The target is hydrogenase maturation factor HypA from Youngiibacter.

Target sequence: MHELPLTHRIFAQAMKAAEENGAVRIDAVYLKVGEMRDFIEEITQKYWDHISKGTIAEGAKVRFIRVPAAAGCSSCGEIFNFDWRSKAVTICPKCGSTDAALYSGSELEVVRIAIV

Starting nanobody sequence: QVQLVESGGGPVEAGGSLRLSCAASGRTFNINAMAWFRQAPGKEREFLSVLQIRFDDASIADSVKGRFTMSRDPAKITVYLQMNGLKPEDTAVYYCAADSGDNDIVRLSPDSYDDWGQGTQVTVSS

Here is the predicted structure of the unmutated complex.
Amino acid sequence: MHELPLTHRIFAQAMKAAEENGAVRIDAVYLKVGEMRDFIEEITQKYWDHISKGTIAEGAKVRFIRVPAAAGCSSCGEIFNFDWRSKAVTICPKCGSTDAALYSGSELEVVRIAIV
Amino acid sequence: QVQLVESGGGPVEAGGSLRLSCAASGRTFNINAMAWFRQAPGKEREFLSVLQIRFDDASIADSVKGRFTMSRDPAKITVYLQMNGLKPEDTAVYYCAADSGDNDIVRLSPDSYDDWGQGTQVTVSS
Repeated sequence: MHELPLTHRIFAQAMKAAEENGAVRIDAVYLKVGEMRDFIEEITQKYWDHISKGTIAEGAKVRFIRVPAAAGCSSCGEIFNFDWRSKAVTICPKCGSTDAALYSGSELEVVRIAIV
Repeated sequence: QVQLVESGGGPVEAGGSLRLSCAASGRTFNINAMAWFRQAPGKEREFLSVLQIRFDDASIADSVKGRFTMSRDPAKITVYLQMNGLKPEDTAVYYCAADSGDNDIVRLSPDSYDDWGQGTQVTVSS
């Protein structure tokens, strides 16, 4: 499990943003988490609660904004959801091309914080 | 400069519902978030909800969660506060506020908002 080192980075990012904005408390941290990531919200919250103890981030809720696994067709530009667990070739539903690239689903980033 | 106009307040019986509206005008392209606050007599302004305009994502205060819902008109900078199950303790002036700051910061303190409406009175009778 590599969630703990990543939770430390997320904590550092949130603390920096909060301090730059004059916060006295962090109420929530919003993470964009791609569907292809193996992250569990409850486990991340547990690591956060441990790391944040004694800081302005103590007790903050870590909330996931899930992003679906989607591909972009290189031939026609269609954006479509796909089964990222399947080994089957990805076929564009609009034009039938197999030439597609990952559009979303691998994200892991702090996108918002709620502060007081 | 942004002008905010609240509407939809008034008297209501306990257990009733109201829908507040806040319309923004002026330099609205700079607005990143809109929020609802309320102020009962002799109390400080209380945070109720905030909606990040670009993400259409609302945060609701725990004290009113399940009774109040914030939403927006997708075609314009107008936000709503749907208030259900109203109680006498909900009696207050309800204020709309706008934030033109960083999209990545959700601001829960009234001190963080520069643009305010004049408020609309909600009075809940027994």

All structures and binding outcomes here are computed, and none has been measured in an experiment.

## Step 1: Q52->F, D57->N, I105->L and S109->R

Four binder residues change together (numbering is sequential along each chain). In CDR2, Q52 grazes target R112 and D57 forms a salt bridge with it. In CDR3, I105 rests against target N21, I113 and I115, and S109 brushes I115.

Predicted affinity decreases, so the starting design remains the template. The variant has no reliable pose. Losing the charge on D57 is a plausible cost, but the four effects cannot be separated.

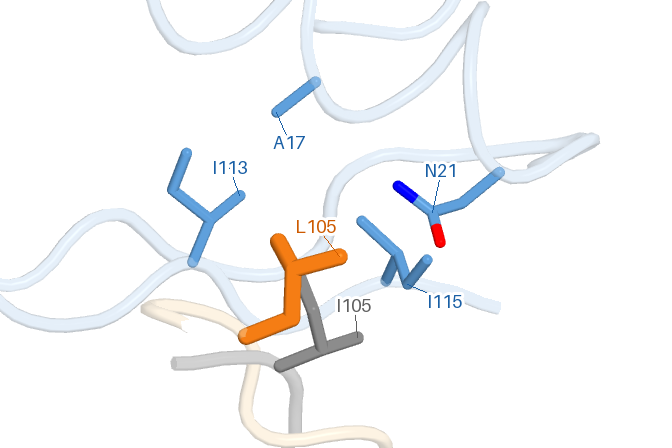
I105->L is shown with the old side chain in gray, the new one in orange, and target A17, N21, I113 and I115 in blue. Only one of the repeated predictions is pictured each time, with dashes for its possible hydrogen bonds; a bond that most other predictions lack is treated as absent in the text.

## Step 2: V106->L

V106 in CDR3 lies against target R112 and A114, while its backbone hydrogen-bonds to that of target I113 and I115.

Leucine is predicted to boost binding and enters the template. It keeps the same contacts, and binder Q52 gains a hydrogen bond to R112. The extra carbon probably fills the space over the target strand more fully without disturbing the backbone pairing.

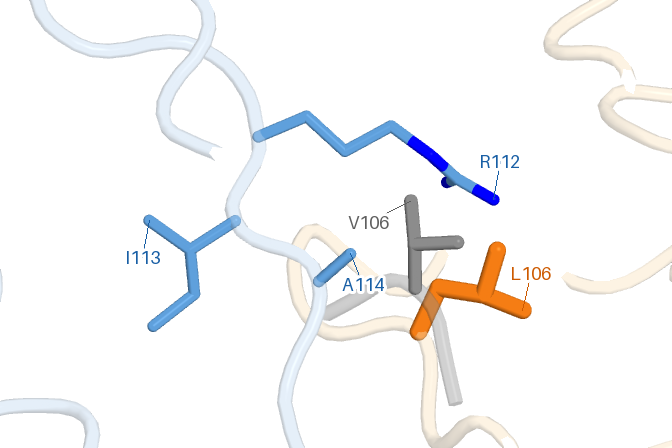
V106->L is shown with target R112, I113 and A114.

## Step 3: S59->D

S59 in CDR2, which has no consistent contact with the target, becomes aspartate.

The variant scores below the template and cannot be placed with confidence. In the template's pose, target D27 is nearby, so a short acidic side chain may meet repulsion without reaching a partner that compensates for it.

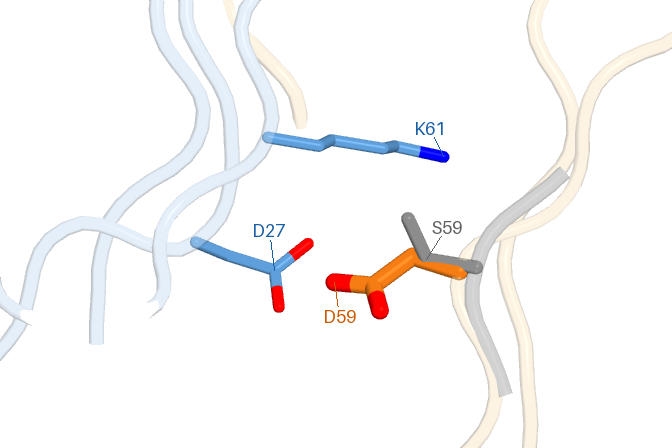
S59->D is laid onto the template's pose, with target D27 and K61.

## Step 4: I105->N

Asparagine replaces the CDR3 isoleucine that nestles among target N21, I113 and I115.

Predicted affinity decreases sharply, and no dependable pose emerges. Asparagine is similar in size but polar, so it probably makes a poor partner for the two target isoleucines, whose side chains cannot satisfy an amide's hydrogen bonds.

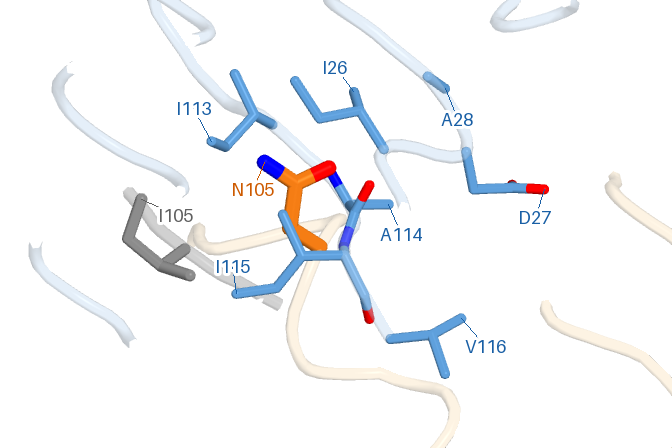
I105->N is laid onto the template's pose, with target residues including I113, A114, I115 and V116.

## Step 5: S59->R

Binder S59, still without a steady partner, is exchanged for a long, positively charged arginine.

The mutation is predicted to diminish binding, and the binder's placement becomes uncertain. Although target D27 offers an opposite charge, target R25 and K61 are also in the vicinity, so repulsion or simple bulk may outweigh any attraction.

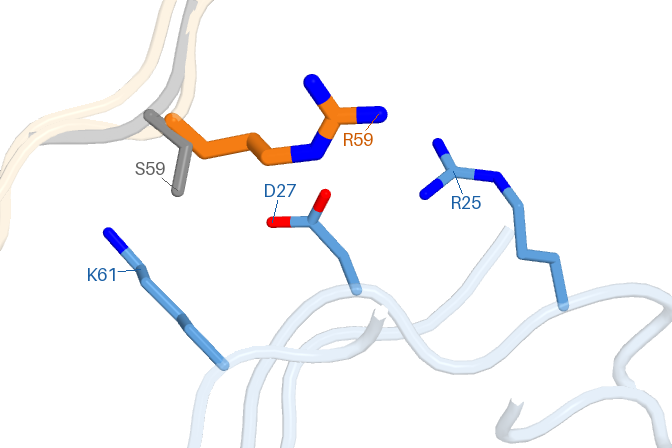
S59->R is overlaid on the template's pose, with target R25, D27 and K61.

## Step 6: L108->V

L108 in CDR3 touches target D27, A114 and V116 and shares a backbone hydrogen bond with target I115.

Valine is predicted to destabilize the complex severely. There is no trustworthy pose to inspect, but valine is shorter and branches closer to the backbone, so it likely falls short of the surface that leucine covers.

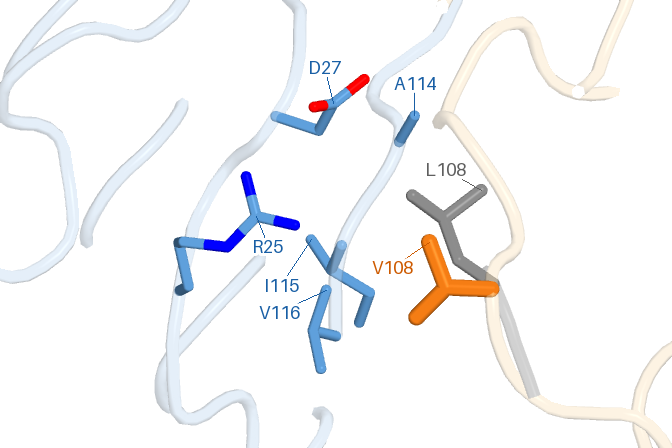
L108->V is overlaid on the template's pose, with target R25, D27, A114, I115 and V116.

## Step 7: I53->L, R54->K, N103->V and D104->N

Binder I53 and R54 in CDR2 and N103 in CDR3 make no lasting target contact. D104 pairs through its backbone with target I113.

The modelled interface improves, and all four mutations join the template. N104 keeps the backbone bond and now leans on target R112, which V103 just reaches, while L53 and K54 remain without steady partners. Elsewhere, binder D57 settles against R112, the backbone of binder A58 bonds to target Y30, and Q52 loses its hydrogen bond. A closer fit around R112 and Y30 may explain the gain, though no single mutation can be credited.

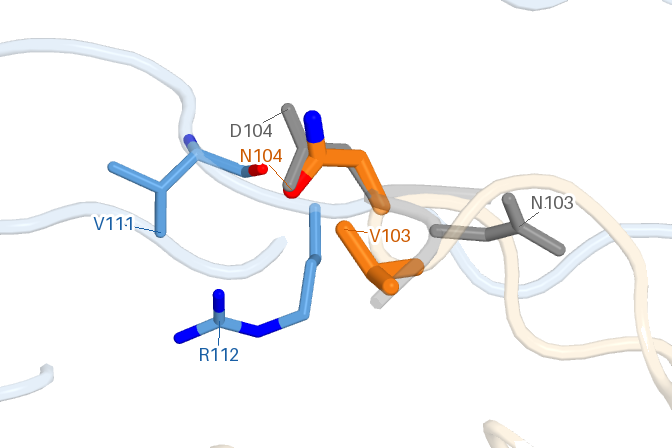
D104->N and N103->V are shown with target V111 and R112.

## Step 8: I105->H

Histidine takes the place of binder I105, which still contacts target N21, I113 and I115.

The variant scores far below the template and has no well-defined pose. Like asparagine, histidine brings polar atoms to a largely hydrophobic patch, which suggests that this site prefers an aliphatic side chain.

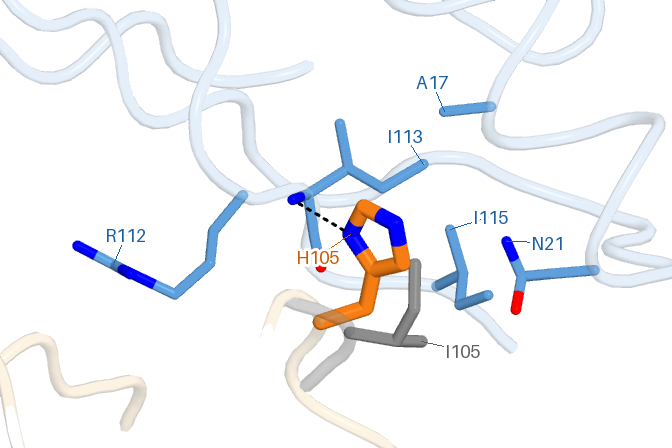
I105->H is shown with target A17, N21, R112, I113 and I115.

## Step 9: L108->S

In the current template, binder L108 sits against target D27 and A114 and retains its backbone bond to target I115.

With serine, the modelled interface deteriorates greatly, leaving the binding mode unresolved. Serine removes most of the nonpolar side chain. Taken with the valine result, this implies that leucine's reach matters and that the backbone bond alone is insufficient.

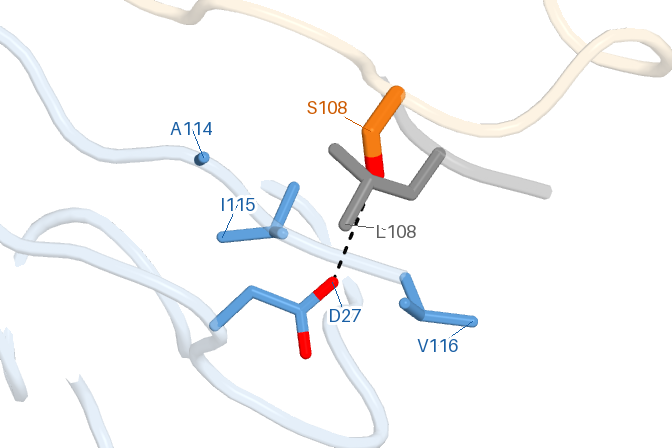
L108->S is shown with target D27, A114, I115 and V116.

## Step 10: A58->L

A58 in CDR2, whose backbone hydrogen-bonds to target Y30, is enlarged to leucine.

Predicted affinity is essentially unchanged, and the template keeps alanine. L58 holds the Y30 bond and adds a backbone bond to target R63, with no evident benefit. The position appears to work through its main chain, leaving a larger side chain little to do.

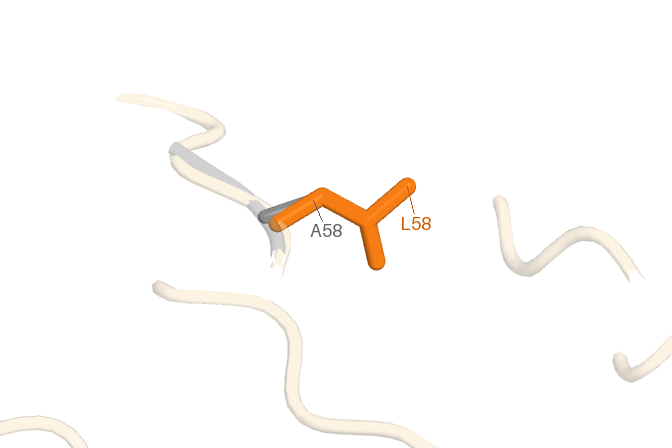
A58->L is shown with no target residue close enough to be drawn.

## Step 11: D57->A, N104->W, L106->N and R107->Y

Binder D57 contacts target Y30 and forms the salt bridge with target R112. In CDR3, N104 touches R112, L106 touches Y30 and A114, and both pair with the target strand's backbone. Binder R107 only skims target N21 and I115.

Together, the mutations are predicted to diminish binding greatly, and no credible pose results. The lost salt bridge, a polar residue at 106 and a bulky tryptophan in the paired strand could each contribute, but their shares are unknown.

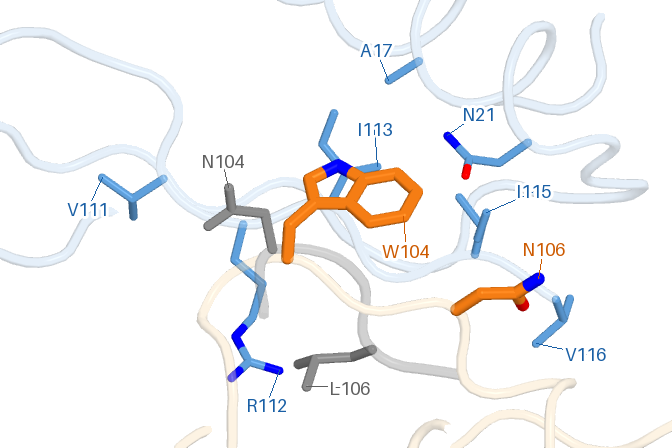
N104->W and L106->N are shown with target residues including N21, V111, R112, I113 and I115.

## Step 12: S59->E

Binder S59, which now makes glancing contact with target D27 and Y30, becomes glutamate.

Predicted affinity increases substantially, and E59 is carried forward. It forms a salt bridge with target R63, hydrogen-bonds to Y30, and lies against Y30 and A114. These gains apparently outweigh the like charge of nearby D27. Glutamate's extra methylene may provide the reach that aspartate lacks, although aspartate is tested only on an earlier template, so the comparison is imperfect.

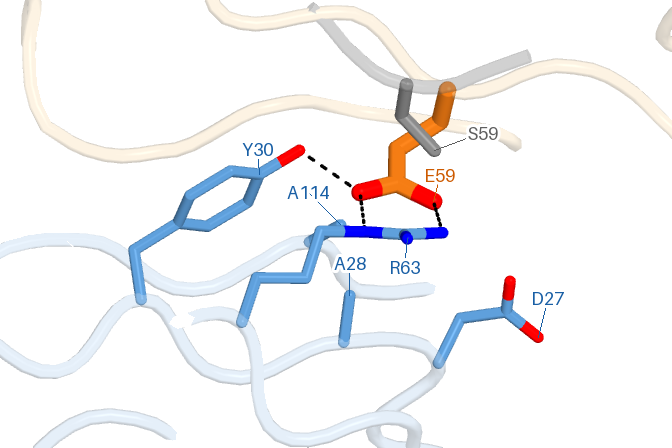
S59->E is shown with target D27, A28, Y30, R63 and A114.

## Step 13: F55->Q

Glutamine replaces F55, a CDR2 residue that rests on target R112.

The modelled interface deteriorates markedly. Q55 still touches R112, but binder N104 no longer lies against that arginine. An aromatic ring probably offers it a broad face, and perhaps a cation-pi interaction, that an amide cannot match.

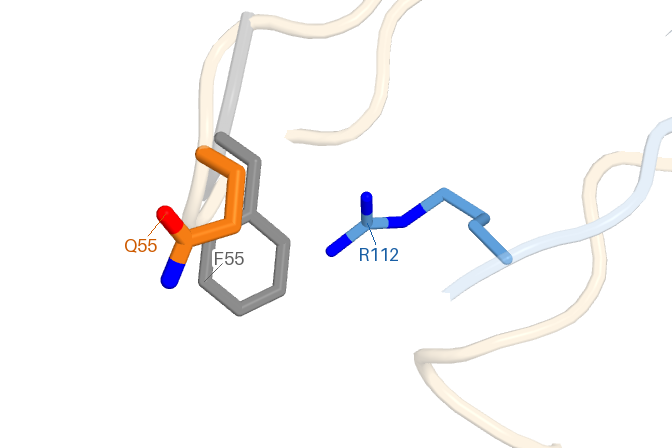
F55->Q is shown with target R112.

## Step 14: L106->F

Binder L106, here touching target A114 and backbone-bonded to target I113 and I115, grows to phenylalanine.

This is predicted to destabilize the complex strongly. F106 keeps the backbone bonds and contacts target Y30, R112 and A114. However, binder D57 loses its close packing against Y30 and R112, and A58 loses its bond to Y30. The ring seems to gain its own contacts by crowding CDR2 aside.

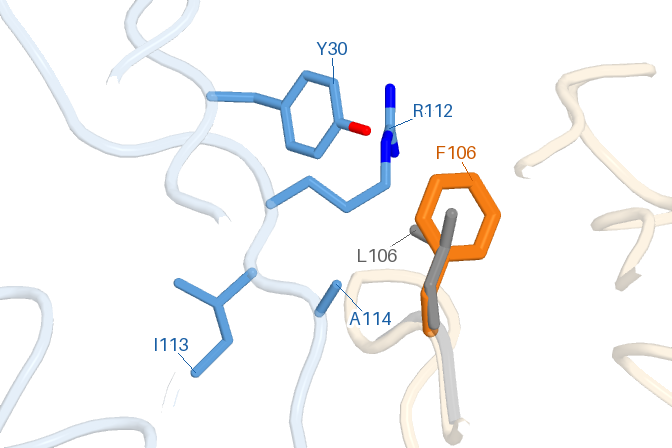
L106->F is shown with target Y30, R112, I113 and A114.

## Step 15: F29->S

F29 in CDR1 has no persistent contact with the target and is replaced by a small, polar serine.

The variant scores above the template and replaces it. S29 has no steady target partner either, so the contacts do not explain the gain. An indirect effect on loop shape is possible.

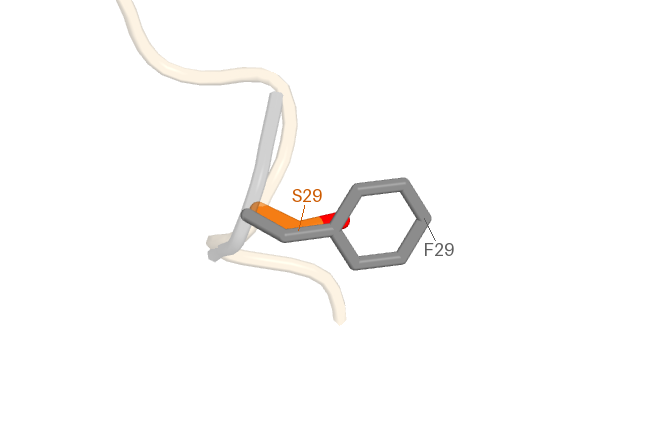
F29->S is shown with no target residue near enough to appear.

## Step 16: F55->N

Binder F55, still lying against target R112, changes to asparagine.

Predicted affinity decreases steeply. N55 stays in contact with R112, and binder L106 and S109 even gain contacts with target Y30 and V116, respectively. Since both amides fare poorly at 55, the size or aromatic character of the ring likely matters more than merely touching the arginine.

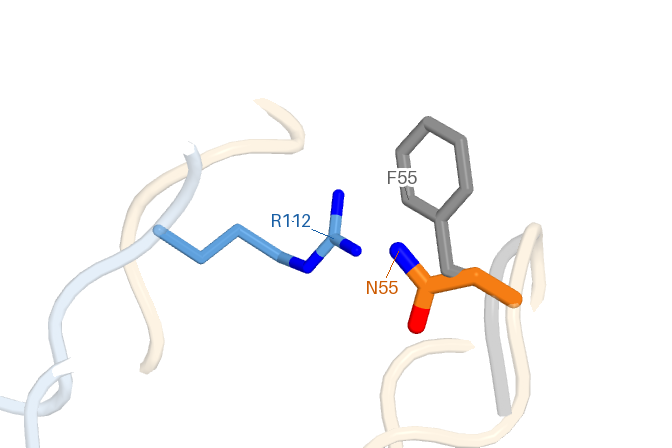
F55->N is shown with target R112.

## Step 17: D57->Y

Tyrosine replaces binder D57, which fits against target Y30 and R112 and pairs with the arginine's charge.

The variant scores far below the template. Y57 still touches R112, but the salt bridge and the Y30 contact disappear, along with the bond from binder A58 to Y30. A new contact between binder S109 and target V116 does not compensate. Lost charge and added bulk probably both contribute.

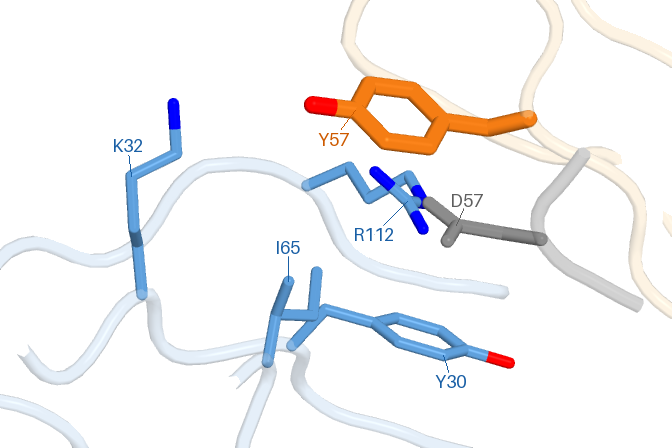
D57->Y is shown with target Y30, K32, I65 and R112.

## What this target wants from a binder

The best design is the template from step 15, which scores far above the start and has a confidently predicted interface. It carries F29->S, I53->L, R54->K, S59->E, N103->V, D104->N and V106->L.

Final sequence: QVQLVESGGGPVEAGGSLRLSCAASGRTSNINAMAWFRQAPGKEREFLSVLQLKFDDAEIADSVKGRFTMSRDPAKITVYLQMNGLKPEDTAVYYCAADSGDVNILRLSPDSYDDWGQGTQVTVSS

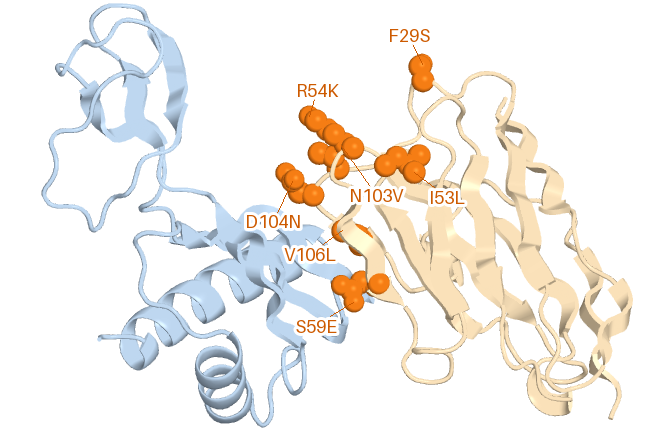
The final complex is shown with the target in pale blue, the binder in pale orange, and side chains that differ from the start as orange spheres.

The predictions favor a CDR3 that pairs with the target's C-terminal strand, using the backbone of binder residues 104, 106 and 108 to bond with target I113 and I115. Well-sized aliphatic side chains support this pairing: isoleucine at 105 against target N21, I113 and I115, leucine at 106 over R112 and A114, and leucine at 108 reaching D27 and A114 through V116. At 106, leucine is preferred to both the smaller valine and the larger phenylalanine.

In CDR2, the predictions favor residues that complement the target's two arginines and Y30. These are an aromatic ring at 55 and an aspartate at 57 for R112, a backbone at 58 placed to bond with Y30, and a glutamate at 59 for R63 and Y30. Like charges remain close between binder E59 and target D27, and between binder K65 and target R63, where no mutation has been tried.

The models disfavor polar residues at 105, shorter side chains at 108, amides at 55, tyrosine at 57, and aspartate or arginine at 59. They also suggest that added bulk is a poor trade when its new contacts cost CDR2 its hold on Y30 and R112.